Designing a minibinder for a cupin domain

The target was a cupin domain-containing protein from Pseudomonadota.

Target sequence: MPIVQLSQAQQQTLSAPQDVGLPLSSPPSRIATHDAEPDAGVETGVWECTPGRWRRQIKNAEFCHFIQGRCRFIADSGEVFHIQAGDALYFPAHSEGIWEVDETVRKTYCLLP

Starting binder: QLSLAEQVIIAAEYFVEQFERGGLPPTPRLSREELRALYDSLRIAAELLREGKPFPSPEDDEPYIYRMLIDFLRAYFREAGIPFPLD

The predicted pose of the binder on its target:
């Protein structure tokens, strides 16, 4: 596994935005991403999400650090995580809940096996 | 025995049909506005799935998004008191 660097992550160019799969608000939140090493099997990158509410299941365990914006993750347990720039979260594999994004958020992430 | 893809199509199309016929009430899981937002997305998604195209989601593998959608709709229909077509 190579060393991977996300230089200037706040300024990283991302993919074209795409509507989320299960939106609960109009207009739908949109996601854009950058995969740091798509061919090397490295699962790190940058993720951005525009305002809105939407249903999400987080497949892989994930550590992430939010570098911009403001949102909440409402876990299916009922626990609410209020998130702003500077906050980091660990999601166990198969975490389920709802994203509520107030201001476009950007995070760096690493998916864990 | 139905594949996961066939199950998703059945669930999504049923939701779409019931919404268009005015049969879907708001519940704690989905307000009227949220039902409309989901309908607008699922109408397009159901059509794509019938054409053999992937579910329009930027982040999810097909089995993952399919299971998530099926589970979410099942829970909604349970709250609404409407039989779910896959049960």
């Amino acid at each position: 596994m190579p060393i991977v660097q996300l230089s200037q992550a706040q300024q990283q160019t991302l993919s074209a935005p795409q509507d989320v799969g299960l939106p609960l608000s109009s207009p739908p939140s949109r996601i854009a991403t950058h995969d740091a090493e798509p061919d090397a099997g490295v699962e790190t990158g940058v993720w951005e999400c525009t305002p809105g509410r939407w249903r999400r299941q987080i497949k892989n365990a994930e550590f992430c650090h939010f570098i911009q914006g403001r949102c909440r993750f409402i876990a299916d347990s009922g626990e609410v995580f209020h998130i702003q720039a500077g906050d980091a979260l660990y999601f166990p594999a198969h975490s389920e809940g709802i994203w509520e994004v107030d201001e476009t958020v950007r995070k760096t992430y690493c998916l864990l096996p | 025995q139905l594949s996961l893809a066939e199950q998703v199509i059945i669930a999504a199309e049923y939701f779409v049909e019931q919404f268009e016929r005015g049969g879907l009430p708001p519940t704690p899981r989905l307000s009227r506005e949220e039902l409309r937002a989901l309908y607008d997305s699922l109408r397009i998604a159901a059509e794509l799935l019938r054409e053999g195209k992937p579910f329009p989601s930027p982040e999810d593998d097909e089995p993952y998004i399919y299971r998530m959608l099926i589970d979410f709709l099942r829970a909604y229909f349970r709250e609404a008191g409407i039989p779910f077509p896959l049960d």

Every structure and every effect on binding here was predicted by computer, and none was measured.

1. We begin with L38W, in the binder's second helix, where Leu38 only grazed the target's Leu22 and Pro23. In the model, this mutant looked like a far worse binder than our baseline, the starting design. It could not be placed reliably on the target, perhaps because there was no room for an indole.

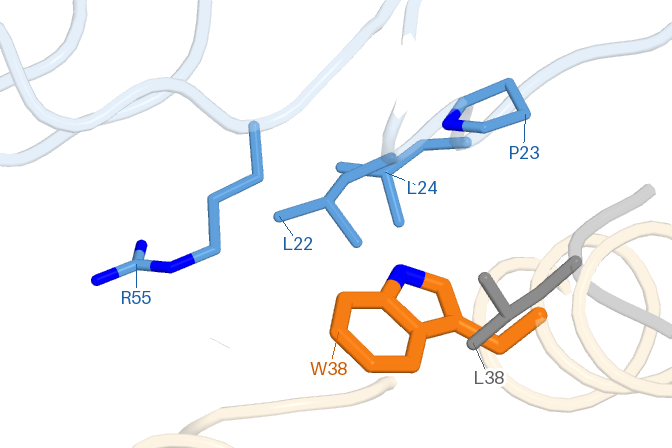
L38W beside target Leu22, Pro23, Leu24 and Arg55, with the old side chain gray, the new one orange and target residues blue. Each close-up shows one of several predicted models, with close polar atoms joined by dashes; some don't hold up in repeat predictions, and the text doesn't count them.

2. P58A+E59K changed a binder loop, where Pro58 lay against target Gln18, Val20 and Ile31, and Glu59 formed a salt bridge with target Arg56. In silico, affinity declined relative to the baseline. Ala58 held no lasting contact, and the new lysine merely brushed target Gln18. Either the lost packing or the reversed charge could have been responsible.

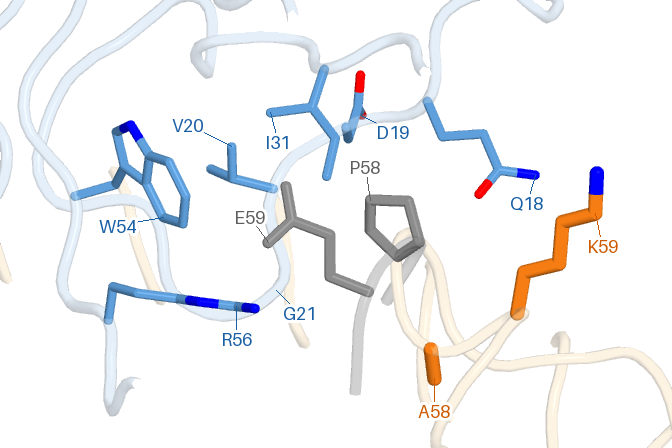
P58A+E59K with target Gln18, Val20, Ile31 and Arg56.

3. L69Y replaced a leucine in the binder's third helix that rested on target Leu22. The mutant was predicted to bind better, and became the baseline. Tyr69 covered target Gly21 and Leu22 and hydrogen-bonded to the Gly21 backbone, while binder Phe72 reached Leu22 and binder Phe55 left Gly21. Tyrosine probably suited a spot offering both a greasy side chain and exposed backbone.

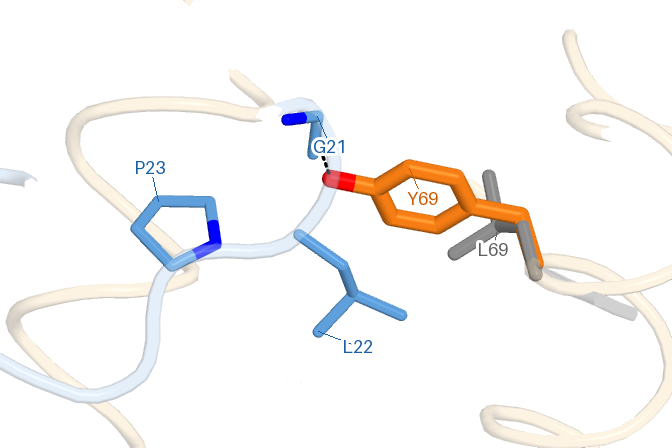
L69Y with target Gly21, Leu22 and Pro23.

4. In the same helix, Y64E removed a ring that touched target Gln57, Lys59 and His94. This looked like a much worse binder in the prediction. Glu64 kept only the hydrogen bond to His94, and the salt bridge to target Lys59 passed from binder Asp61 to Glu62. In this setting, apparently, nothing made up for the ring's packing.

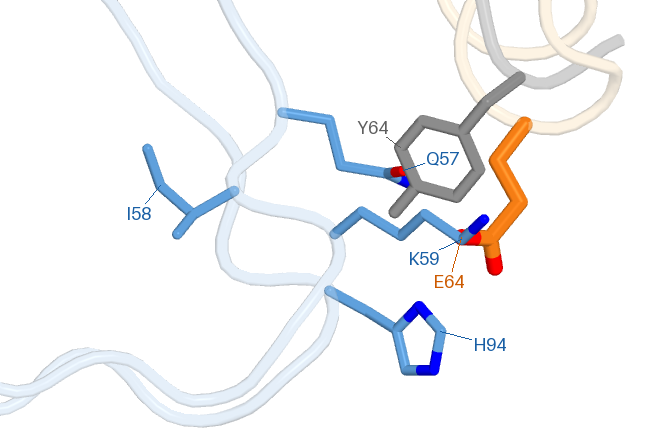
Y64E with target Gln57, Lys59 and His94.

5. Y64H put a smaller ring in place of that same tyrosine. Computed affinity fell far below the baseline. His64 lay against target Gln57 and bonded to its backbone, but missed Lys59 and His94, suggesting that a ring alone was not enough.

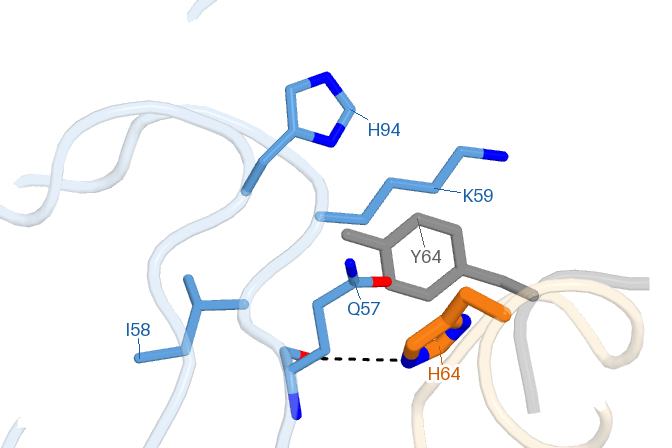
Y64H with target Gln57, Lys59 and His94.

6. A37W enlarged a second-helix alanine that sat against target Leu24 and Ser25. The mutant was expected to bind far worse. No dependable arrangement of the complex emerged; the helix probably lay too close to the target to admit tryptophan.

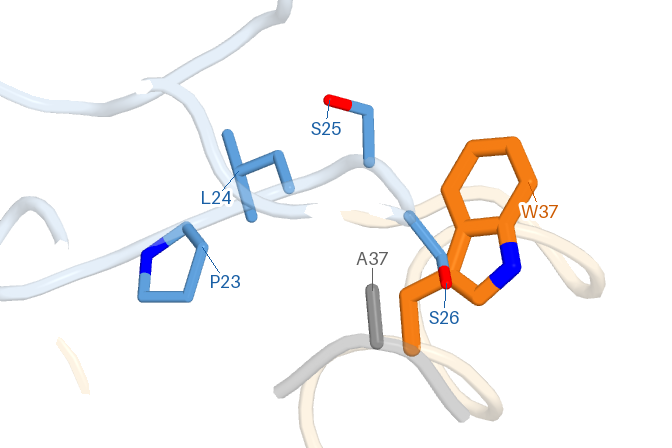
A37W with target Leu24 and Ser25.

7. Y64E+Y69F replaced two binder tyrosines, one on target Gln57, Lys59 and His94, the other on Gly21 and Leu22. As modelled, it looked like a worse binder than the baseline. Glu64 hydrogen-bonded to Gln57 and touched Lys59. Phe69 stayed on Leu22 but, lacking a hydroxyl, lost the bond to Gly21, which may have contributed.

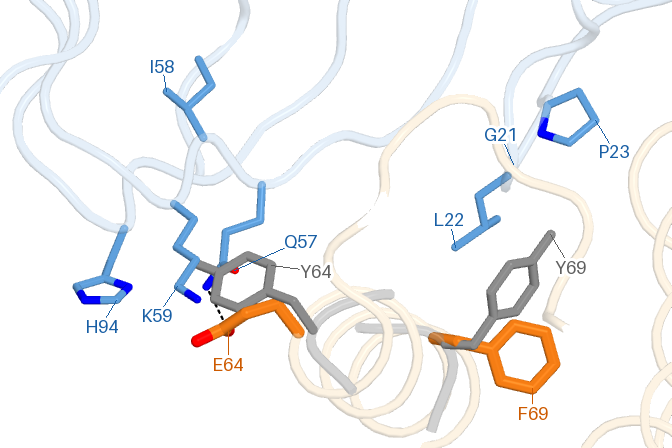
Y64E+Y69F with target Gly21, Leu22, Gln57 and Lys59.

8. P56N altered a binder loop proline that just reached target Gly21. Predicted affinity declined. Asn56 settled onto Gly21, but among other shifts, binder Pro58 left target Ile31 and binder Asp61 lost its salt bridge to target Lys59. The rigid proline may have been holding the loop in shape.

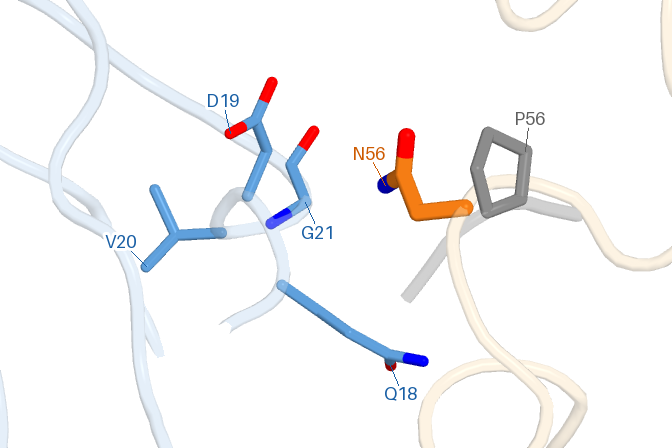
P56N with target Gln18 through Gly21.

9. A45K lengthened a second-helix residue that had no consistent contact with the target. This mutant bound better, according to the model, and was carried forward. Lys45 only skimmed target Val20 and Gly21, so the contacts did not explain the gain.

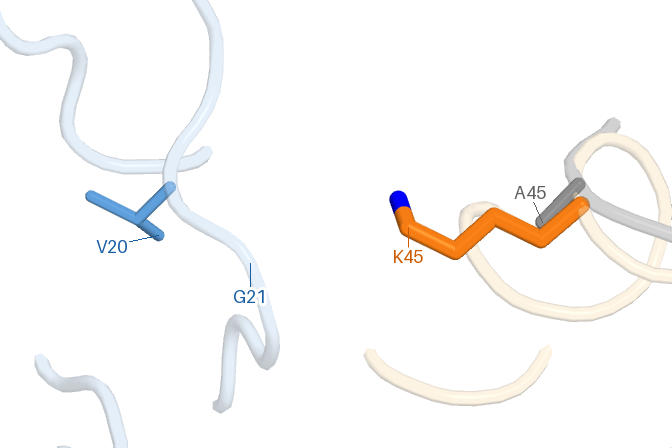
A45K with target Val20 and Gly21.

10. E34D+Y64E changed the second and third helices. Binder Glu34 touched target Leu24 and paired with Arg53, while binder Tyr64 now lay on target Lys59 and His94. The mutant looked like a better binder in the prediction and became the baseline. Asp34 kept the Arg53 salt bridge, and Glu64 took over the Lys59 bridge from binder Asp61, adding a bond from its own backbone to target Gln57. Binder Leu30 and Glu59 also reached target Leu24 and Trp54, respectively. Since Y64E alone had fared badly, its effect probably depended on Asp34, Lys45 or both.

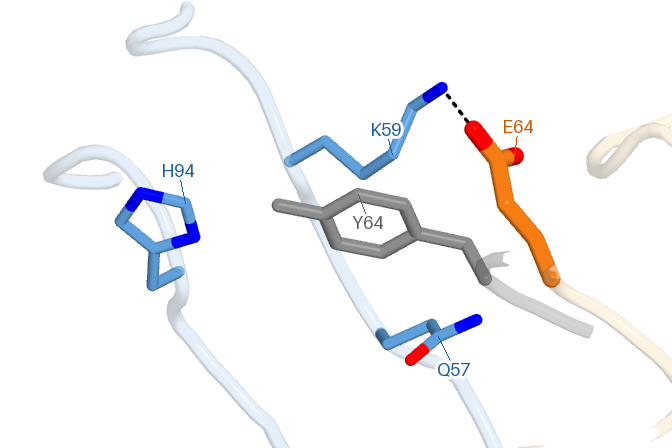
Y64E with target Gln57, Lys59 and His94.

11. L38V+P58D replaced the binder leucine near target Leu22 and Pro23, and the proline now nestled among target Gln18, Asp19, Val20 and Ile31. In silico, affinity dropped sharply. Val38 made only faint contacts, and Asp58 kept just Gln18 and Ile31. An acid plausibly suited this partly greasy, partly acidic patch poorly, though neither replacement was tested alone.

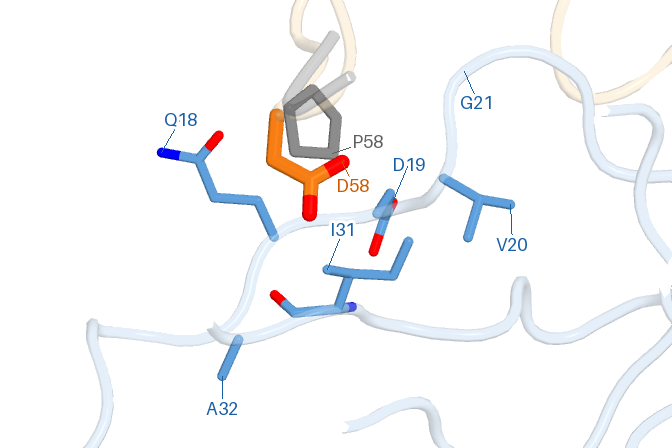
P58D with target Gln18, Asp19, Val20 and Ile31.

12. P58H+E59R changed that proline along with binder Glu59, which hydrogen-bonded to target Trp47, lay against Trp54 and paired with Arg56. The mutant was predicted to bind much worse. His58 touched target Gln18, Ile31 and Thr33 and made a backbone bond with Asp19, but Arg59 found no stable partner. A positive charge was probably unwelcome beside Arg56.

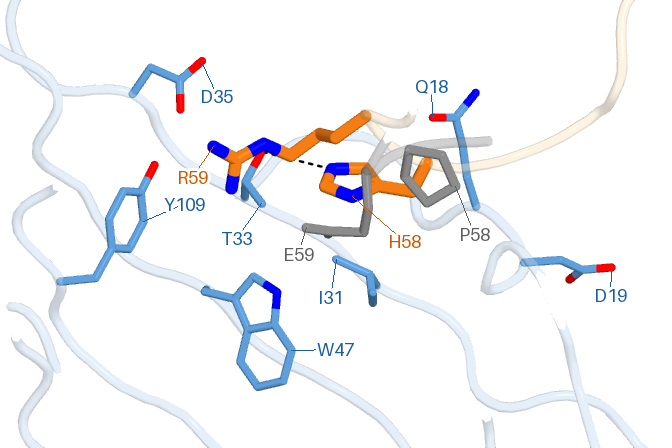
P58H+E59R with target Gln18, Asp19, Ile31, Thr33 and Trp47.

13. D34E+P58H lengthened the binder acid paired with target Arg53 and again replaced the proline by target Val20. In the model, this looked like a far worse binder. Glu34 kept the salt bridge and regained target Leu24, while His58 touched only target Ile31 and Trp54, and binder Glu59 lost its bond to Trp47. Proline's fit may have mattered, but this pair did not isolate it.

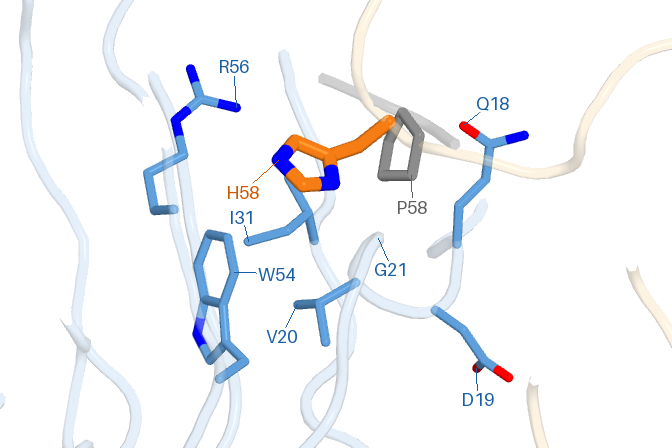
P58H with target Val20, Ile31 and Trp54.

14. D60Q+E64Y removed two binder acids: Asp60 in the loop, hydrogen-bonded to target Gln57, and Glu64, paired with target Lys59. Computed affinity fell below the baseline. Gln60 only brushed target Arg56 and Gln57, while Tyr64 lay against Gln57 and Lys59 and bonded to their backbones. That seemingly did not repay the loss of the acids' interactions.

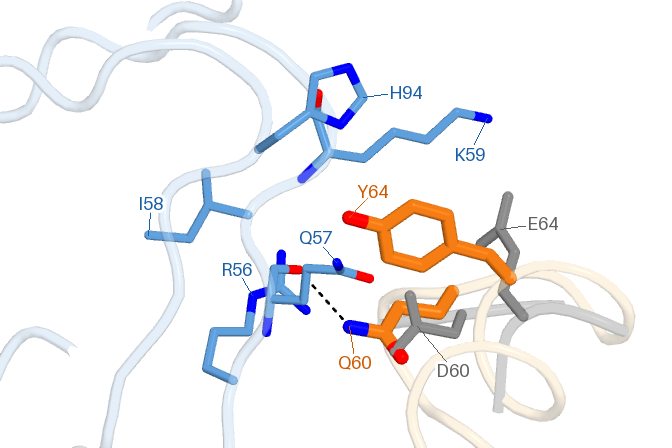
D60Q+E64Y with target Arg56, Gln57 and Lys59.

15. E59W changed only the binder glutamate that met target Trp47, Trp54 and Arg56. This mutant was expected to bind far worse. Trp59 lay on target Gln18 and Ile31 instead, and binder Pro58 lost target Asp19. Hydrophobic bulk was apparently no substitute for a salt bridge and a hydrogen bond.

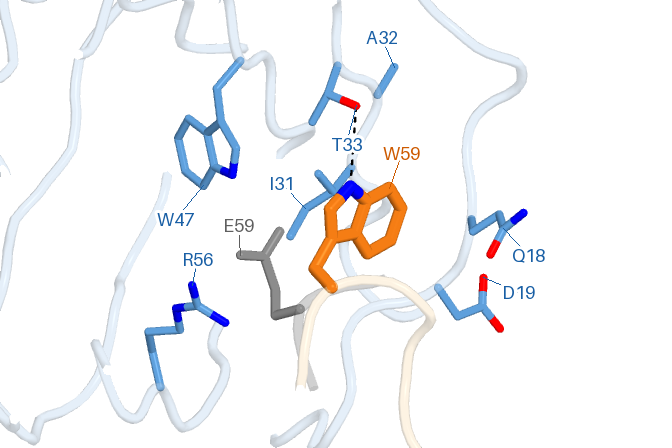
E59W with target Gln18, Ile31, Trp47 and Arg56.

16. I65E put a charge in the third helix, where Ile65 rested on target Gly21. As modelled, it looked like a much worse binder. Glu65 paired with target Lys59, but binder Glu64 lost that same bridge, and the binder loop lost contact with target Asp19 and Trp54. The two acids may have competed for one lysine.

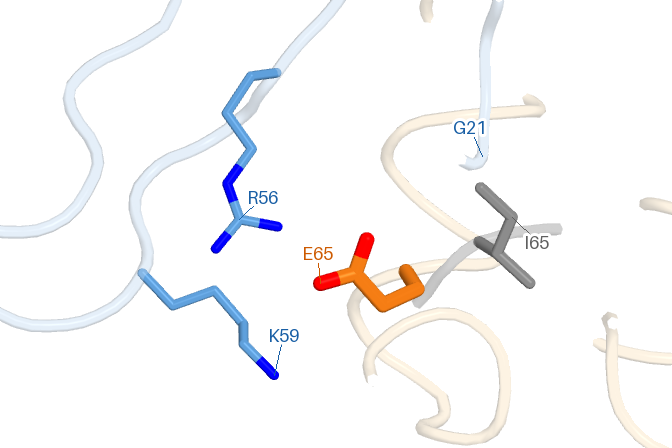
I65E with target Gly21, Arg56 and Lys59.

17. I65D swapped the same isoleucine on target Gly21 for a shorter acid. In silico, affinity declined. Asp65 paired with target Lys59 and bonded through its backbone to Gln57, but binder Pro58 left target Asp19 and Val20, and binder Glu59 left Trp54. Again, a new salt bridge seemed to come at the loop's expense.

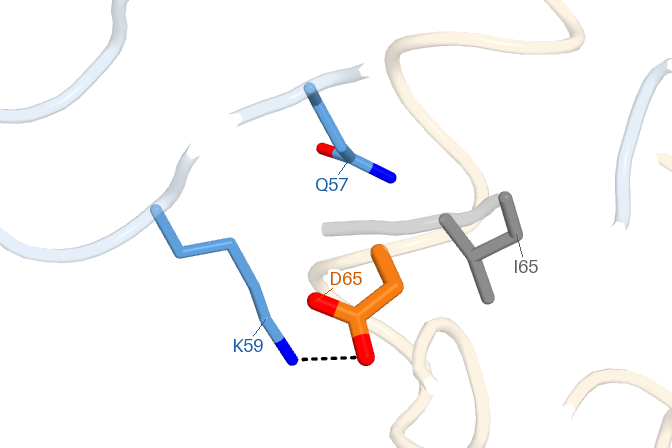
I65D with target Gln57 and Lys59, the old binder superimposed on the new pose.

18. L38Y put a ring where binder Leu38 lightly touched target Leu22 and Pro23. The mutant was predicted to bind far worse. As with tryptophan, no trustworthy placement was found, suggesting that sparse contact did not mean spare room.

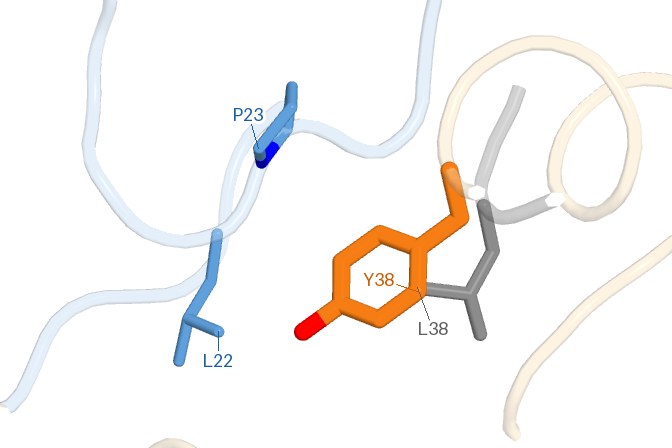
L38Y with target Leu22 and Pro23.

The best design was therefore mutant 10, carrying E34D+A45K+Y64E+L69Y. It was predicted to bind far better than the start, with a confidently modelled interface.

Final binder: QLSLAEQVIIAAEYFVEQFERGGLPPTPRLSREDLRALYDSLRIKAELLREGKPFPSPEDDEPEIYRMYIDFLRAYFREAGIPFPLD

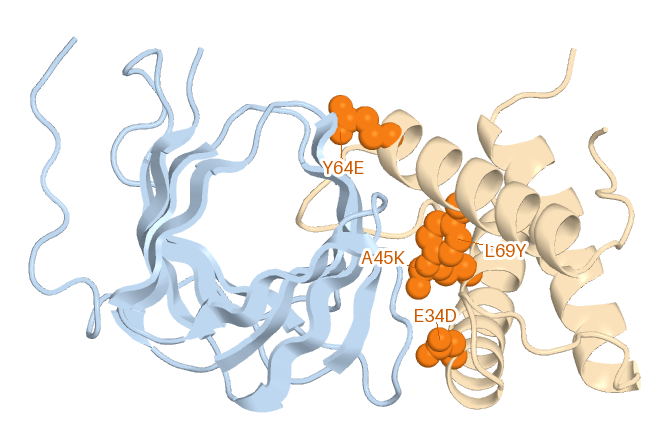
The final complex, with the target pale blue, the binder pale orange and side chains that differ from the start as orange spheres.

So what did this target want? Along its loop from Gly21 to Ser25, the predictions favored close packing by the binder's Leu30, Ala37, Ser41, Ile65, Met68 and Phe72, with a tyrosine at 69 to bond to the target backbone. They favored a compact proline at binder position 58, against target Val20 and Ile31, and also preferred binder Pro56 and Lys45, despite little direct contact.

Around that packing, they favored one binder acid for each of three target charges: Asp34 for Arg53, Glu59 for Arg56 and Glu64 for Lys59, the last only in a design that also had Asp34 and Lys45. They disfavored large aromatics at binder positions 37 and 38, an acid at 65, and every mutant that gave up Pro58 or Glu59.